# Nanobody variants against a YbaB/EbfC family protein

The target is the YbaB/EbfC family DNA-binding protein of *Mycobacteroides abscessus*.

Target sequence: MTTPTTGQPAVSGPAARSAQEIFESLDDHGKNDFVDKELDDVYDGLDRLIKKLGALKVKVESEDGRMAVTVAYNGRTVELYMDDGLTTQRDHLSLEREANELAALAWKEIQRMRQEIENKAIEFMPPG

Starting nanobody, numbered sequentially along the chain: QVQLVESGGGLVQAGGSLRLSCAASGRTFSRSAMGWYRQAPGKQRELVAAISGRGDTDYGDFVKGRFTISRGNAKNTVYLQMNSLSVEDTAVYYCAAARIYNALGNGLFLAGYAYWGQGTQVTVSS

The two are predicted to dock like this:
């Protein structure tokens, strides 16, 4: 353990060594450290993914800008906005219908963004 | 009829500054996300900066703190202050407004839900 790595990879070729070649050149202690680092990197990537998904919010406005709905990752409505006087100008069924339509648009976009984030996470995973 | 009109573009030397303005009309955008995209010849249109109806901002990675988006008092106007300009910033800059905004920093949702301006040319000389 006191010697530095011999300073050289066990195998040298015209291209950089693969992770497998580096791993196989290490002693037992180095092999454990290598695996520990690879697992930490994977867990860091998963943690970032989970945080991105948990922070996902989409806001959708009505065409006139008088109503808006914000929906979170889990489909829960976390904000509903209505301009002053809207509740006295329109009956409650029409307001409910429009709010539900905006929430549906927000939820559709939430689902698209979840899939996009998950697809990118899969692209970075090694095959296998 | 909804219109977004950009102004403030032009020719500037590298290291210089420009301030772009976008005025929206034809409906109220005070609660809408607005922003700026740019497109250089032969390149895809890319996000420069976005600001939500609440004032939350997001920037393209290439901005690196050099640009600042803000809204005017009436909120139907947005500004882009561009400092430390380089030749790579040469492009047509477009104002956009959207009904859908997300918090992940993906900028404005533009497909099917966005209005666009005609664009203003920014040219940075070395």
């Amino acid at each position: 353990m006191t010697t530095p790595t011999t300073g050289q990879p066990a195998v040298s070729g015209p291209a950089a060594r693969s992770a497998q070649e580096i791993f196989e050149s290490l002693d037992d202690h180095g092999k454990n450290d290598f695996v520990d680092k690879e697992l930490d990197d994977v867990y860091d990537g998963l943690d970032r993914l989970i945080k991105k998904l948990g922070a996902l919010k989409v806001k959708v406005e009505s065409e006139d800008g008088r109503m808006a709905v914000t929906v979170a990752y889990n489909g829960r409505t976390v904000e509903l906005y209505m301009d002053d006087g809207l509740t006295t100008q329109r009956d409650h069924l029409s307001l409910e219908r429009e709010a539900n339509e905006l929430a549906a648009l927000a939820w559709k976009e939430i689902q698209r963004m979840r899939q996009e984030i998950e697809n990118k996470a899969i692209e970075f995973m090694p095959p296998g | 009829q909804v219109q977004l009109v950009e102004s403030g573009g032009g020719l500037v030397q590298a290291g210089g500054s420009l301030r772009l303005s976008c005025a929206a009309s034809g409906r109220t955008f005070s609660r809408s996300a607005m922003g700026w995209y740019r497109q250089a010849p032969g390149k895809q249109r890319e996000l420069v900066a976005a600001i939500s109806g609440r004032g939350d901002t997001d920037y393209g990675d290439f901005v690196k703190g050099r640009f600042t988006i803000s809204r005017g008092n009436a909120k139907n106007t947005v500004y882009l202050q561009m400092n430390s300009l380089s030749v790579e910033d040469t492009a047509v800059y477009y104002c956009a407004a959207a009904r859908i905004y997300n918090a992940l920093g993906n900028g404005l949702f533009l497909a099917g839900y966005a209005y666009w301006g005609q664009g203003t040319q920014v040219t940075v000389s070395s």

Every structure and outcome here is a computed prediction, and none has been checked by experiment.

## p.Arg99Asn

Problem: Does p.Arg99Asn, in the binder's CDR3 loop, push predicted affinity up or down?

Solution: Down. Neither design is placed reliably on the target, so contacts cannot explain the drop. The starting design remains the reference, meaning the best design so far, from which each mutant is made.

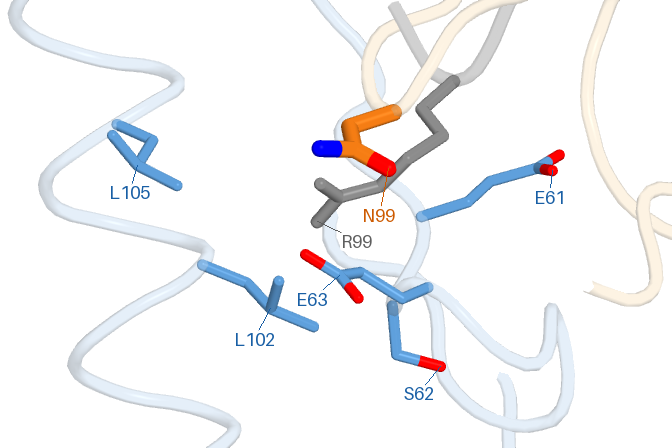
The p.Arg99Asn replacement, old side chain gray and new orange, appears with target Glu61, Ser62 and Glu63 in blue. Each close-up shows one of several predicted models, with close polar atoms joined by dashes; the text follows the consensus of the predictions, so the two can differ.

## p.Ala103Thr

Problem: Say whether p.Ala103Thr, in CDR3, raises predicted binding.

Solution: It does, greatly, and this mutant becomes the reference. A well-defined complex now appears. Binder Thr103 rests against target Lys57, with one hydrogen bond between their backbones and another from its hydroxyl to the lysine's backbone. These contacts may help align CDR3 along the target strand.

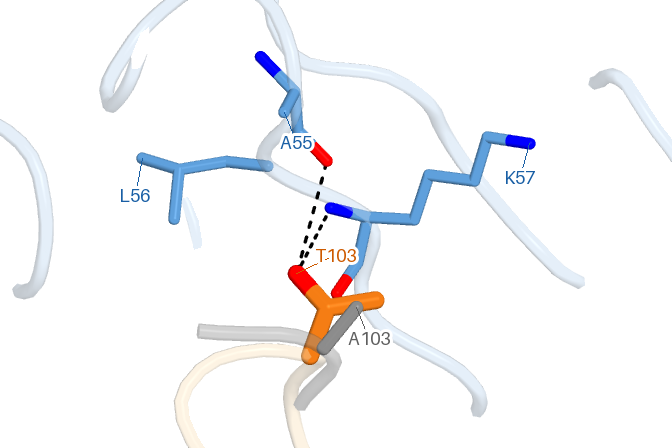
The p.Ala103Thr replacement is shown with target Ala55, Leu56 and Lys57.

## p.Tyr101Ala

Problem: Is p.Tyr101Ala, in CDR3, expected to let the binder engage the target more strongly?

Solution: No, about as strongly, so the reference stays. Alanine loses the ring's contact with target Lys59 but keeps the backbone hydrogen bond. The binder shifts: its Tyr115 leaves target Glu61, its Arg27 reaches target Asp64, and its Arg31 meets target Lys59 and Tyr81. The gains may offset the losses.

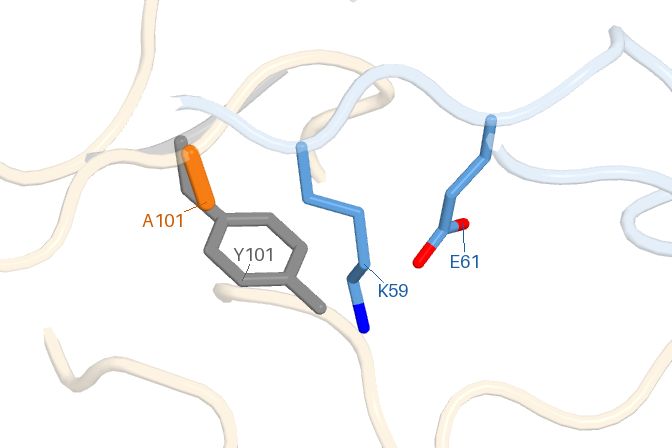
The p.Tyr101Ala replacement is shown with target Lys59 and Glu61.

## p.Asn102Ile

Problem: A colleague thinks the CDR3 mutant p.Asn102Ile has poorer predicted binding than the reference. Is that true?

Solution: Yes, and it is set aside. Binder Asn102 touches target Met113 and hydrogen-bonds to target Glu109, whereas nonpolar isoleucine keeps only the first contact. The binder also moves, gaining CDR1 contacts but losing packing at its Thr103, Leu104 and Tyr113. Either kind of loss could contribute.

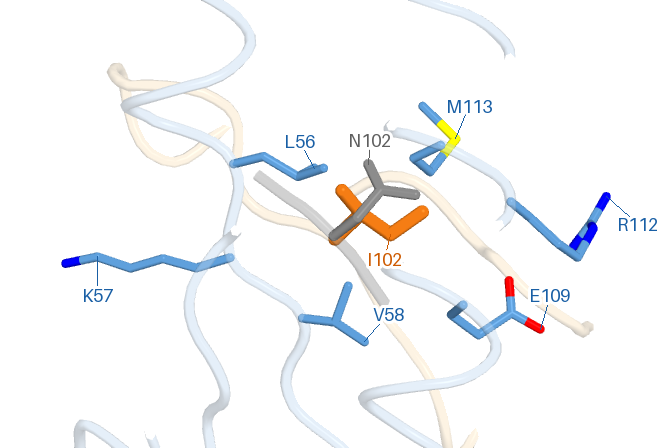
The p.Asn102Ile replacement is shown with target Val58, Glu109 and Met113.

## p.Arg99His + p.Ile100Tyr + p.Thr103Asp

Problem: Pick the word for predicted binding after these CDR3 replacements: stronger or weaker?

Solution: Weaker, by far, and the reference stands. There, binder Arg99 and Thr103 hydrogen-bond to target Glu61 and Lys57 respectively, and binder Ile100 nestles against target Val58, Val60 and Glu109. The mutant has no dependable placement, perhaps because the strand pairing is disturbed, but no single replacement can be blamed.

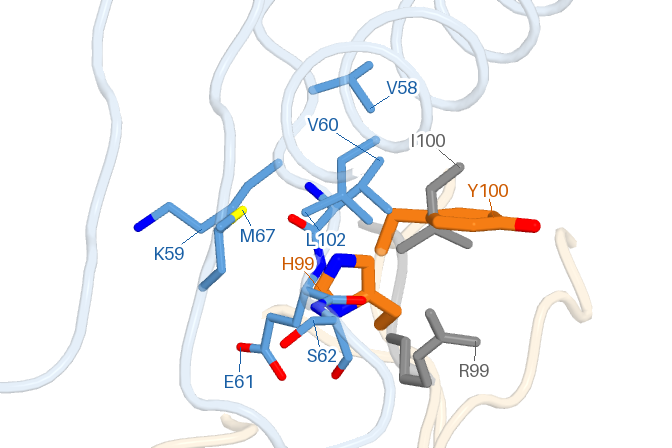
Laid onto the reference pose, p.Ile100Tyr and p.Arg99His appear with target Val58, Val60 and Glu61.

## p.Asp56Asn + p.Arg99Lys + p.Tyr101Arg

Problem: Are these CDR2 and CDR3 replacements deleterious to predicted binding?

Solution: Yes, severely, and none is kept. In the reference, binder Asp56 has no lasting target contact, while binder Arg99 and Tyr101 lie against target Glu63 and Lys59 respectively. The mutant's position is uncertain. Its Arg101 might repel target Lys59, and its Lys99 keeps arginine's charge but offers fewer hydrogen-bonding options.

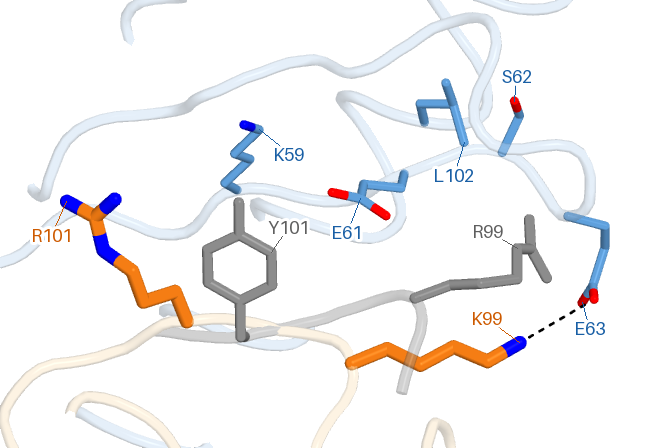
The p.Tyr101Arg and p.Arg99Lys replacements appear with target Lys59, Glu61 and Glu63.

## p.Arg99Lys + p.Ile100Pro + p.Tyr101Arg

Problem: In your opinion, do these CDR3 replacements move computed affinity up or down?

Solution: Down, sharply, leaving the reference unchanged. The original residues run along target Val58 to Glu61, but the mutant yields no trustworthy complex. Proline lacks a backbone NH and suits strands poorly. It need not be the cause, however, since the other two replacements also occur in the previous mutant.

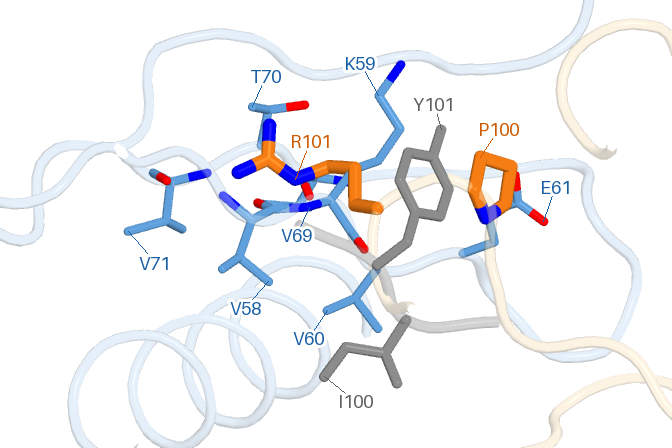
Laid onto the reference pose, p.Tyr101Arg and p.Ile100Pro appear with target Val58 through Glu61.

## p.Arg27Gln + p.Phe29His + p.Leu104Lys

Problem: Say whether these CDR1 and CDR3 replacements raise modelled binding.

Solution: They don't; they lower it greatly and are dropped. In the reference, binder Arg27 forms a salt bridge with target Glu61, binder Phe29 leans on target Lys59 and Glu61, and binder Leu104 meets target Lys52, Leu56 and Met113. The mutant cannot be placed reliably. Losing a charge pair or making hydrophobic side chains polar could each contribute.

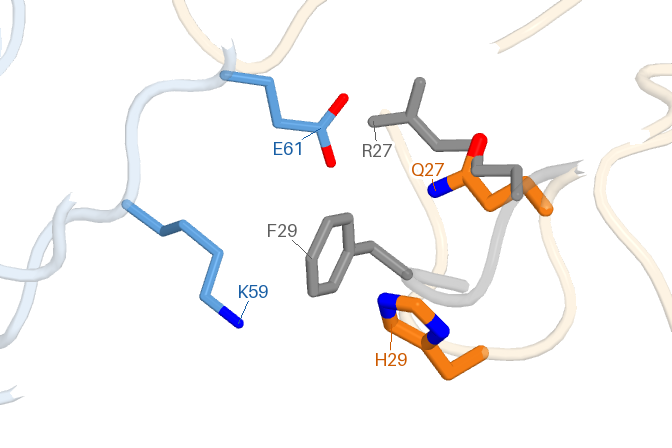
Laid onto the reference pose, p.Phe29His and p.Arg27Gln appear with target Lys59 and Glu61.

## p.Tyr101Ile + p.Leu104Glu + p.Tyr113Met

Problem: Will these CDR3 replacements let the binder engage more strongly in the prediction?

Solution: No, far less strongly, so the reference holds. The original side chains all supply packing, including binder Tyr113 against target Leu105, and the mutant has no clear binding mode. A charge near target Leu56 and Met113 is a plausible liability, though its effect is not isolated.

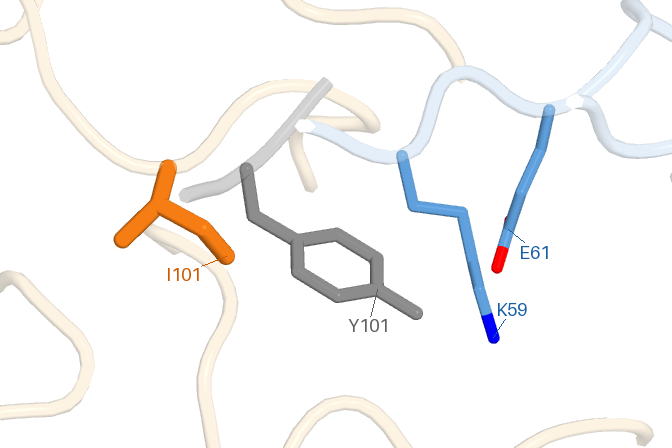
Laid onto the reference pose, p.Tyr101Ile appears with target Lys59 and Glu61.

## p.Tyr101Ala + p.Asn102Ile + p.Gly105Asp

Problem: A colleague expects poorer computed binding from this CDR3 mutant than from the reference. Do you agree?

Solution: No, it is predicted to bind more strongly and becomes the reference. Binder Ala101 keeps the backbone bond to target Lys59. Binder Ile102 gives up the hydrogen bond to target Glu109 but packs against both Val58 and Met113, a hydrophobic target patch. Binder Asp105 grazes target Ala55, where glycine has no steady contact.

The binder shifts, its Arg27 gaining target Glu63 and Asp64 and its Arg31 gaining target Lys59, while some CDR3 packing is lost. Alone, p.Tyr101Ala is neutral and p.Asn102Ile harmful, so the gain presumably comes from p.Gly105Asp or from the combination.

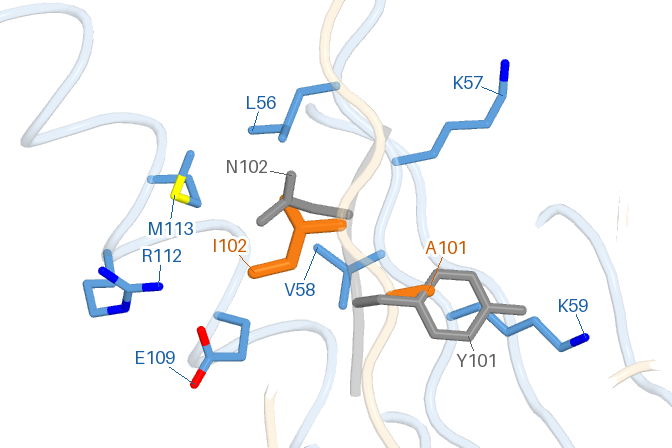
The p.Asn102Ile and p.Tyr101Ala replacements appear with target Val58, Lys59, Glu109 and Met113.

## p.Arg54Asp + p.Ile100Tyr + p.Ala101Tyr

Problem: Which describes predicted binding after these CDR2 and CDR3 replacements: stronger or weaker?

Solution: Much weaker, and the mutant is discarded. Binder position 54 makes no stable contact either way, and binder Tyr101 regains packing against target Lys59. Binder Tyr100 keeps target Val60 but trades target Glu109 for Pro14. The pose changes, and binder Arg27 loses its bond to target Glu63. The larger ring at 100 may fit poorly, but it is not tested alone.

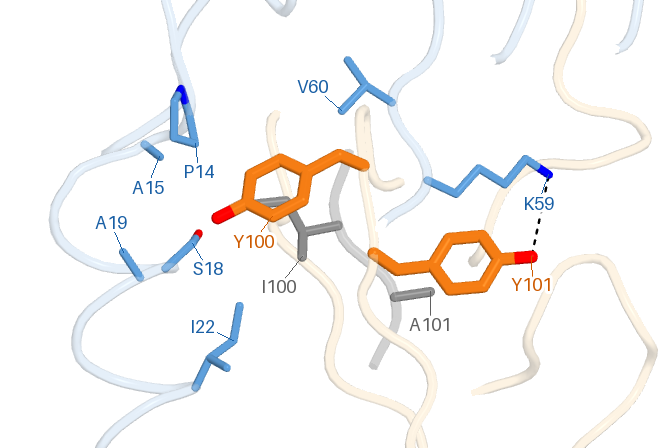
With the old binder laid onto the new pose, p.Ile100Tyr and p.Ala101Tyr appear with target Pro14, Lys59 and Val60.

## p.Ser32Asn

Problem: Is p.Ser32Asn, in CDR1, deleterious to modelled binding?

Solution: Yes, highly deleterious, so serine stays. Binder Ser32 hydrogen-bonds to target Glu61, which also engages binder Arg27 and Arg99. With asparagine, no convincing complex emerges. An amide can donate hydrogen bonds too, so size or geometry at this busy site is the likelier problem.

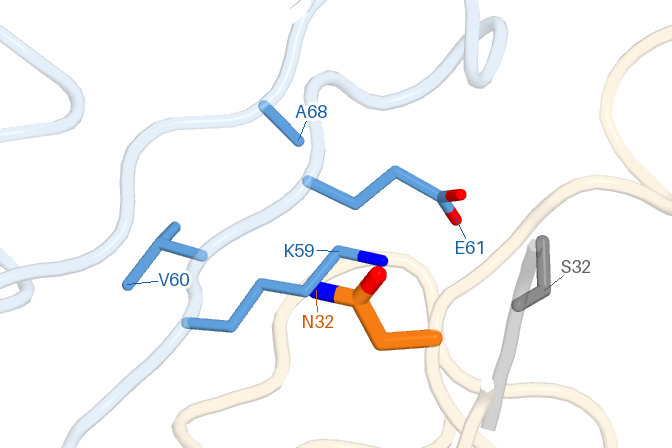
Laid onto the reference pose, p.Ser32Asn appears with target Lys59, Val60 and Glu61.

## p.Leu104Asn

Problem: Which way does p.Leu104Asn, in CDR3, push predicted affinity: up or down?

Solution: Far down, and leucine is retained. Binder Leu104 sits against target Leu56 and Ile117, whereas asparagine touches target Met113 instead. The binder repositions, gaining CDR2 contacts but losing those of its Arg27, including the salt bridge to target Glu61. This nonpolar patch seems to favor a hydrophobic partner, consistent with the earlier mutants carrying lysine or glutamate here.

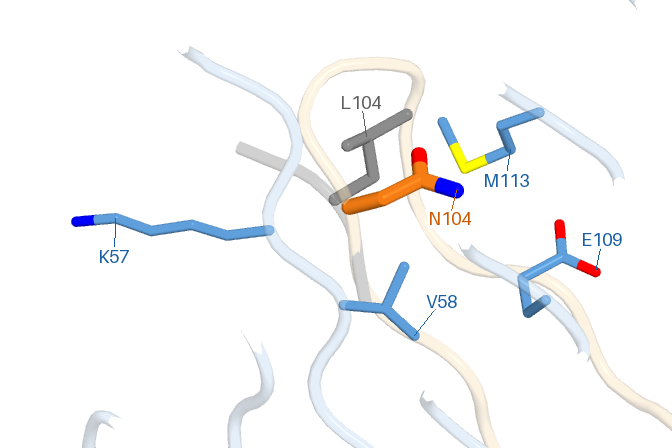
With the old binder laid onto the new pose, p.Leu104Asn appears with target Val58, Glu109 and Met113.

## p.Arg54Asp

Problem: Say whether p.Arg54Asp alone, in CDR2, raises computed binding.

Solution: It does, and it joins the reference. Binder Arg54 has no consistent partner, but aspartate forms a salt bridge with target Lys59. That apparently outweighs the nearby negative charge of target Glu79 and a lost hydrogen bond from the backbone of binder Arg31. The earlier triple mutant containing p.Arg54Asp shows how a combination can hide a useful replacement.

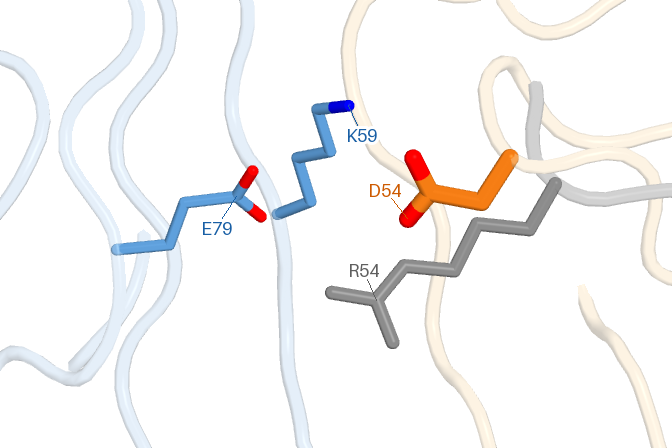
The p.Arg54Asp replacement is shown with target Lys59 and Glu79.

## p.Ala98Asn + p.Arg99Lys + p.Ala101Arg

Problem: Are these CDR3 replacements predicted to let the binder engage more strongly?

Solution: No, much less strongly, and the reference remains. There, binder Ala98 brushes target Glu61, binder Arg99 bonds to target Glu61 and Glu63, and binder Ala101 pairs with the backbone of target Lys59. The mutant's placement is unresolved, as in every mutant combining Lys99 with Arg101. That casts suspicion on the pair without separating their effects.

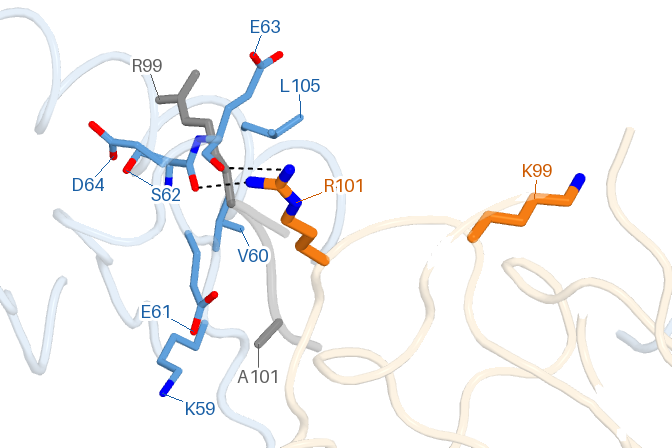
The p.Ala101Arg and p.Arg99Lys replacements appear with target Lys59, Glu61 and Glu63.

## p.Thr103Phe

Problem: Is it true, as a colleague suggests, that the CDR3 mutant p.Thr103Phe is predicted to bind more poorly than the reference?

Solution: No, predicted binding is comparable, and threonine stays. Both residues make the backbone hydrogen bond with target Lys57. Phenylalanine adds packing against that lysine without evident benefit, suggesting that the backbone bond matters more in this reference.

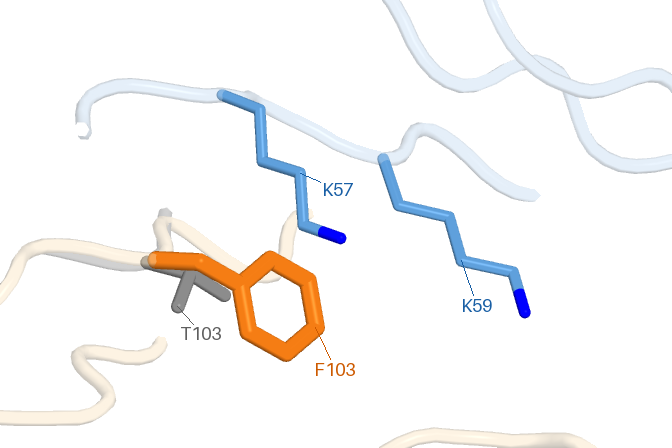
The p.Thr103Phe replacement is shown with target Lys57 and Lys59.

## p.Ile100Val + p.Thr103Glu + p.Asp105Lys

Problem: Choose a word for this CDR3 mutant's modelled binding: stronger or weaker?

Solution: Weaker, by a wide margin, so nothing carries forward. Binder Val100, a carbon smaller than isoleucine, keeps target Val60 but loses target Glu109. Binder Glu103 preserves the backbone bond to target Lys57, and binder Lys105 only skims target Ala55, against which the reference's aspartate packs. Looser packing may contribute, but these modest changes do not fully explain the fall.

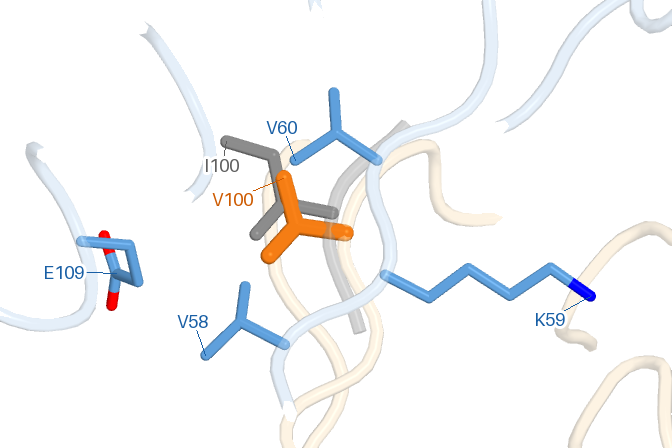
The p.Ile100Val replacement is shown with target Val58, Val60 and Glu109.

## p.Arg99His + p.Asp105Tyr + p.Tyr115Ile

Problem: Are these CDR3 replacements deleterious to computed binding?

Solution: Yes, very, and the reference is kept. There, binder Arg99 forms a salt bridge with target Glu63, which binder Tyr115 lightly contacts, and binder Asp105 rests on target Ala55. The mutant has no reliable pose. Histidine, shorter and mostly uncharged, probably cannot sustain that bridge, though the other replacements may also matter.

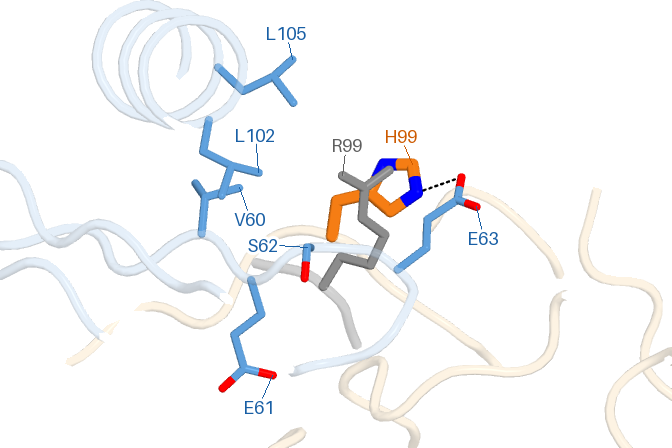
The p.Arg99His replacement is shown with target Glu61, Glu63 and Leu105.

## The resulting design and what the predictions favor

The overall best design carries p.Arg54Asp + p.Tyr101Ala + p.Asn102Ile + p.Ala103Thr + p.Gly105Asp. Its interface is confidently modelled, and its predicted binding is far better than the start's.

Final sequence: QVQLVESGGGLVQAGGSLRLSCAASGRTFSRSAMGWYRQAPGKQRELVAAISGDGDTDYGDFVKGRFTISRGNAKNTVYLQMNSLSVEDTAVYYCAAARIAITLDNGLFLAGYAYWGQGTQVTVSS

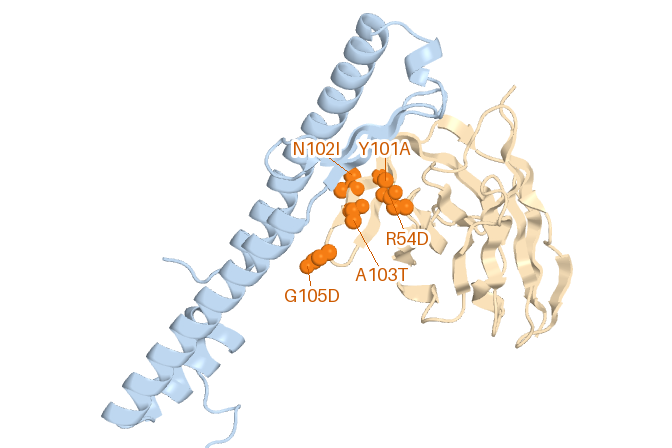
The whole complex shows the target in pale blue, the binder in pale orange and side chains differing from the start as orange spheres.

The predictions favor a CDR3 that pairs with the target strand, with the backbones of binder positions 99, 101 and 103 bonded to target Glu61, Lys59 and Lys57 respectively. Arginine is preferred at 99, where it also reaches target Glu63. Alanine suffices at 101. At 103, threonine far outperforms the starting alanine, and phenylalanine matches threonine in the final background.

The alternating positions favor aliphatic side chains: binder Ile100 against target Val60 and Glu109, binder Leu104 against target Leu56 and Ile117, and binder Ile102 against target Val58 and Met113. The last is favored only in combination, here with binder Ala101 and Asp105.

Around this core, the predictions favor complementary polar groups. Binder Arg27 and the small Ser32 hold target Glu61, binder Arg31 meets target Glu79 and Tyr81, and binder Asp54 pairs with target Lys59.

Single replacements argue for avoiding asparagine at binder positions 32, 99 and 104. Less certainly, because the evidence comes from combinations, the predictions also disfavor lysine or histidine at 99, replacing Ile100, arginine at 101, an acidic residue at 103 and either charge at 104.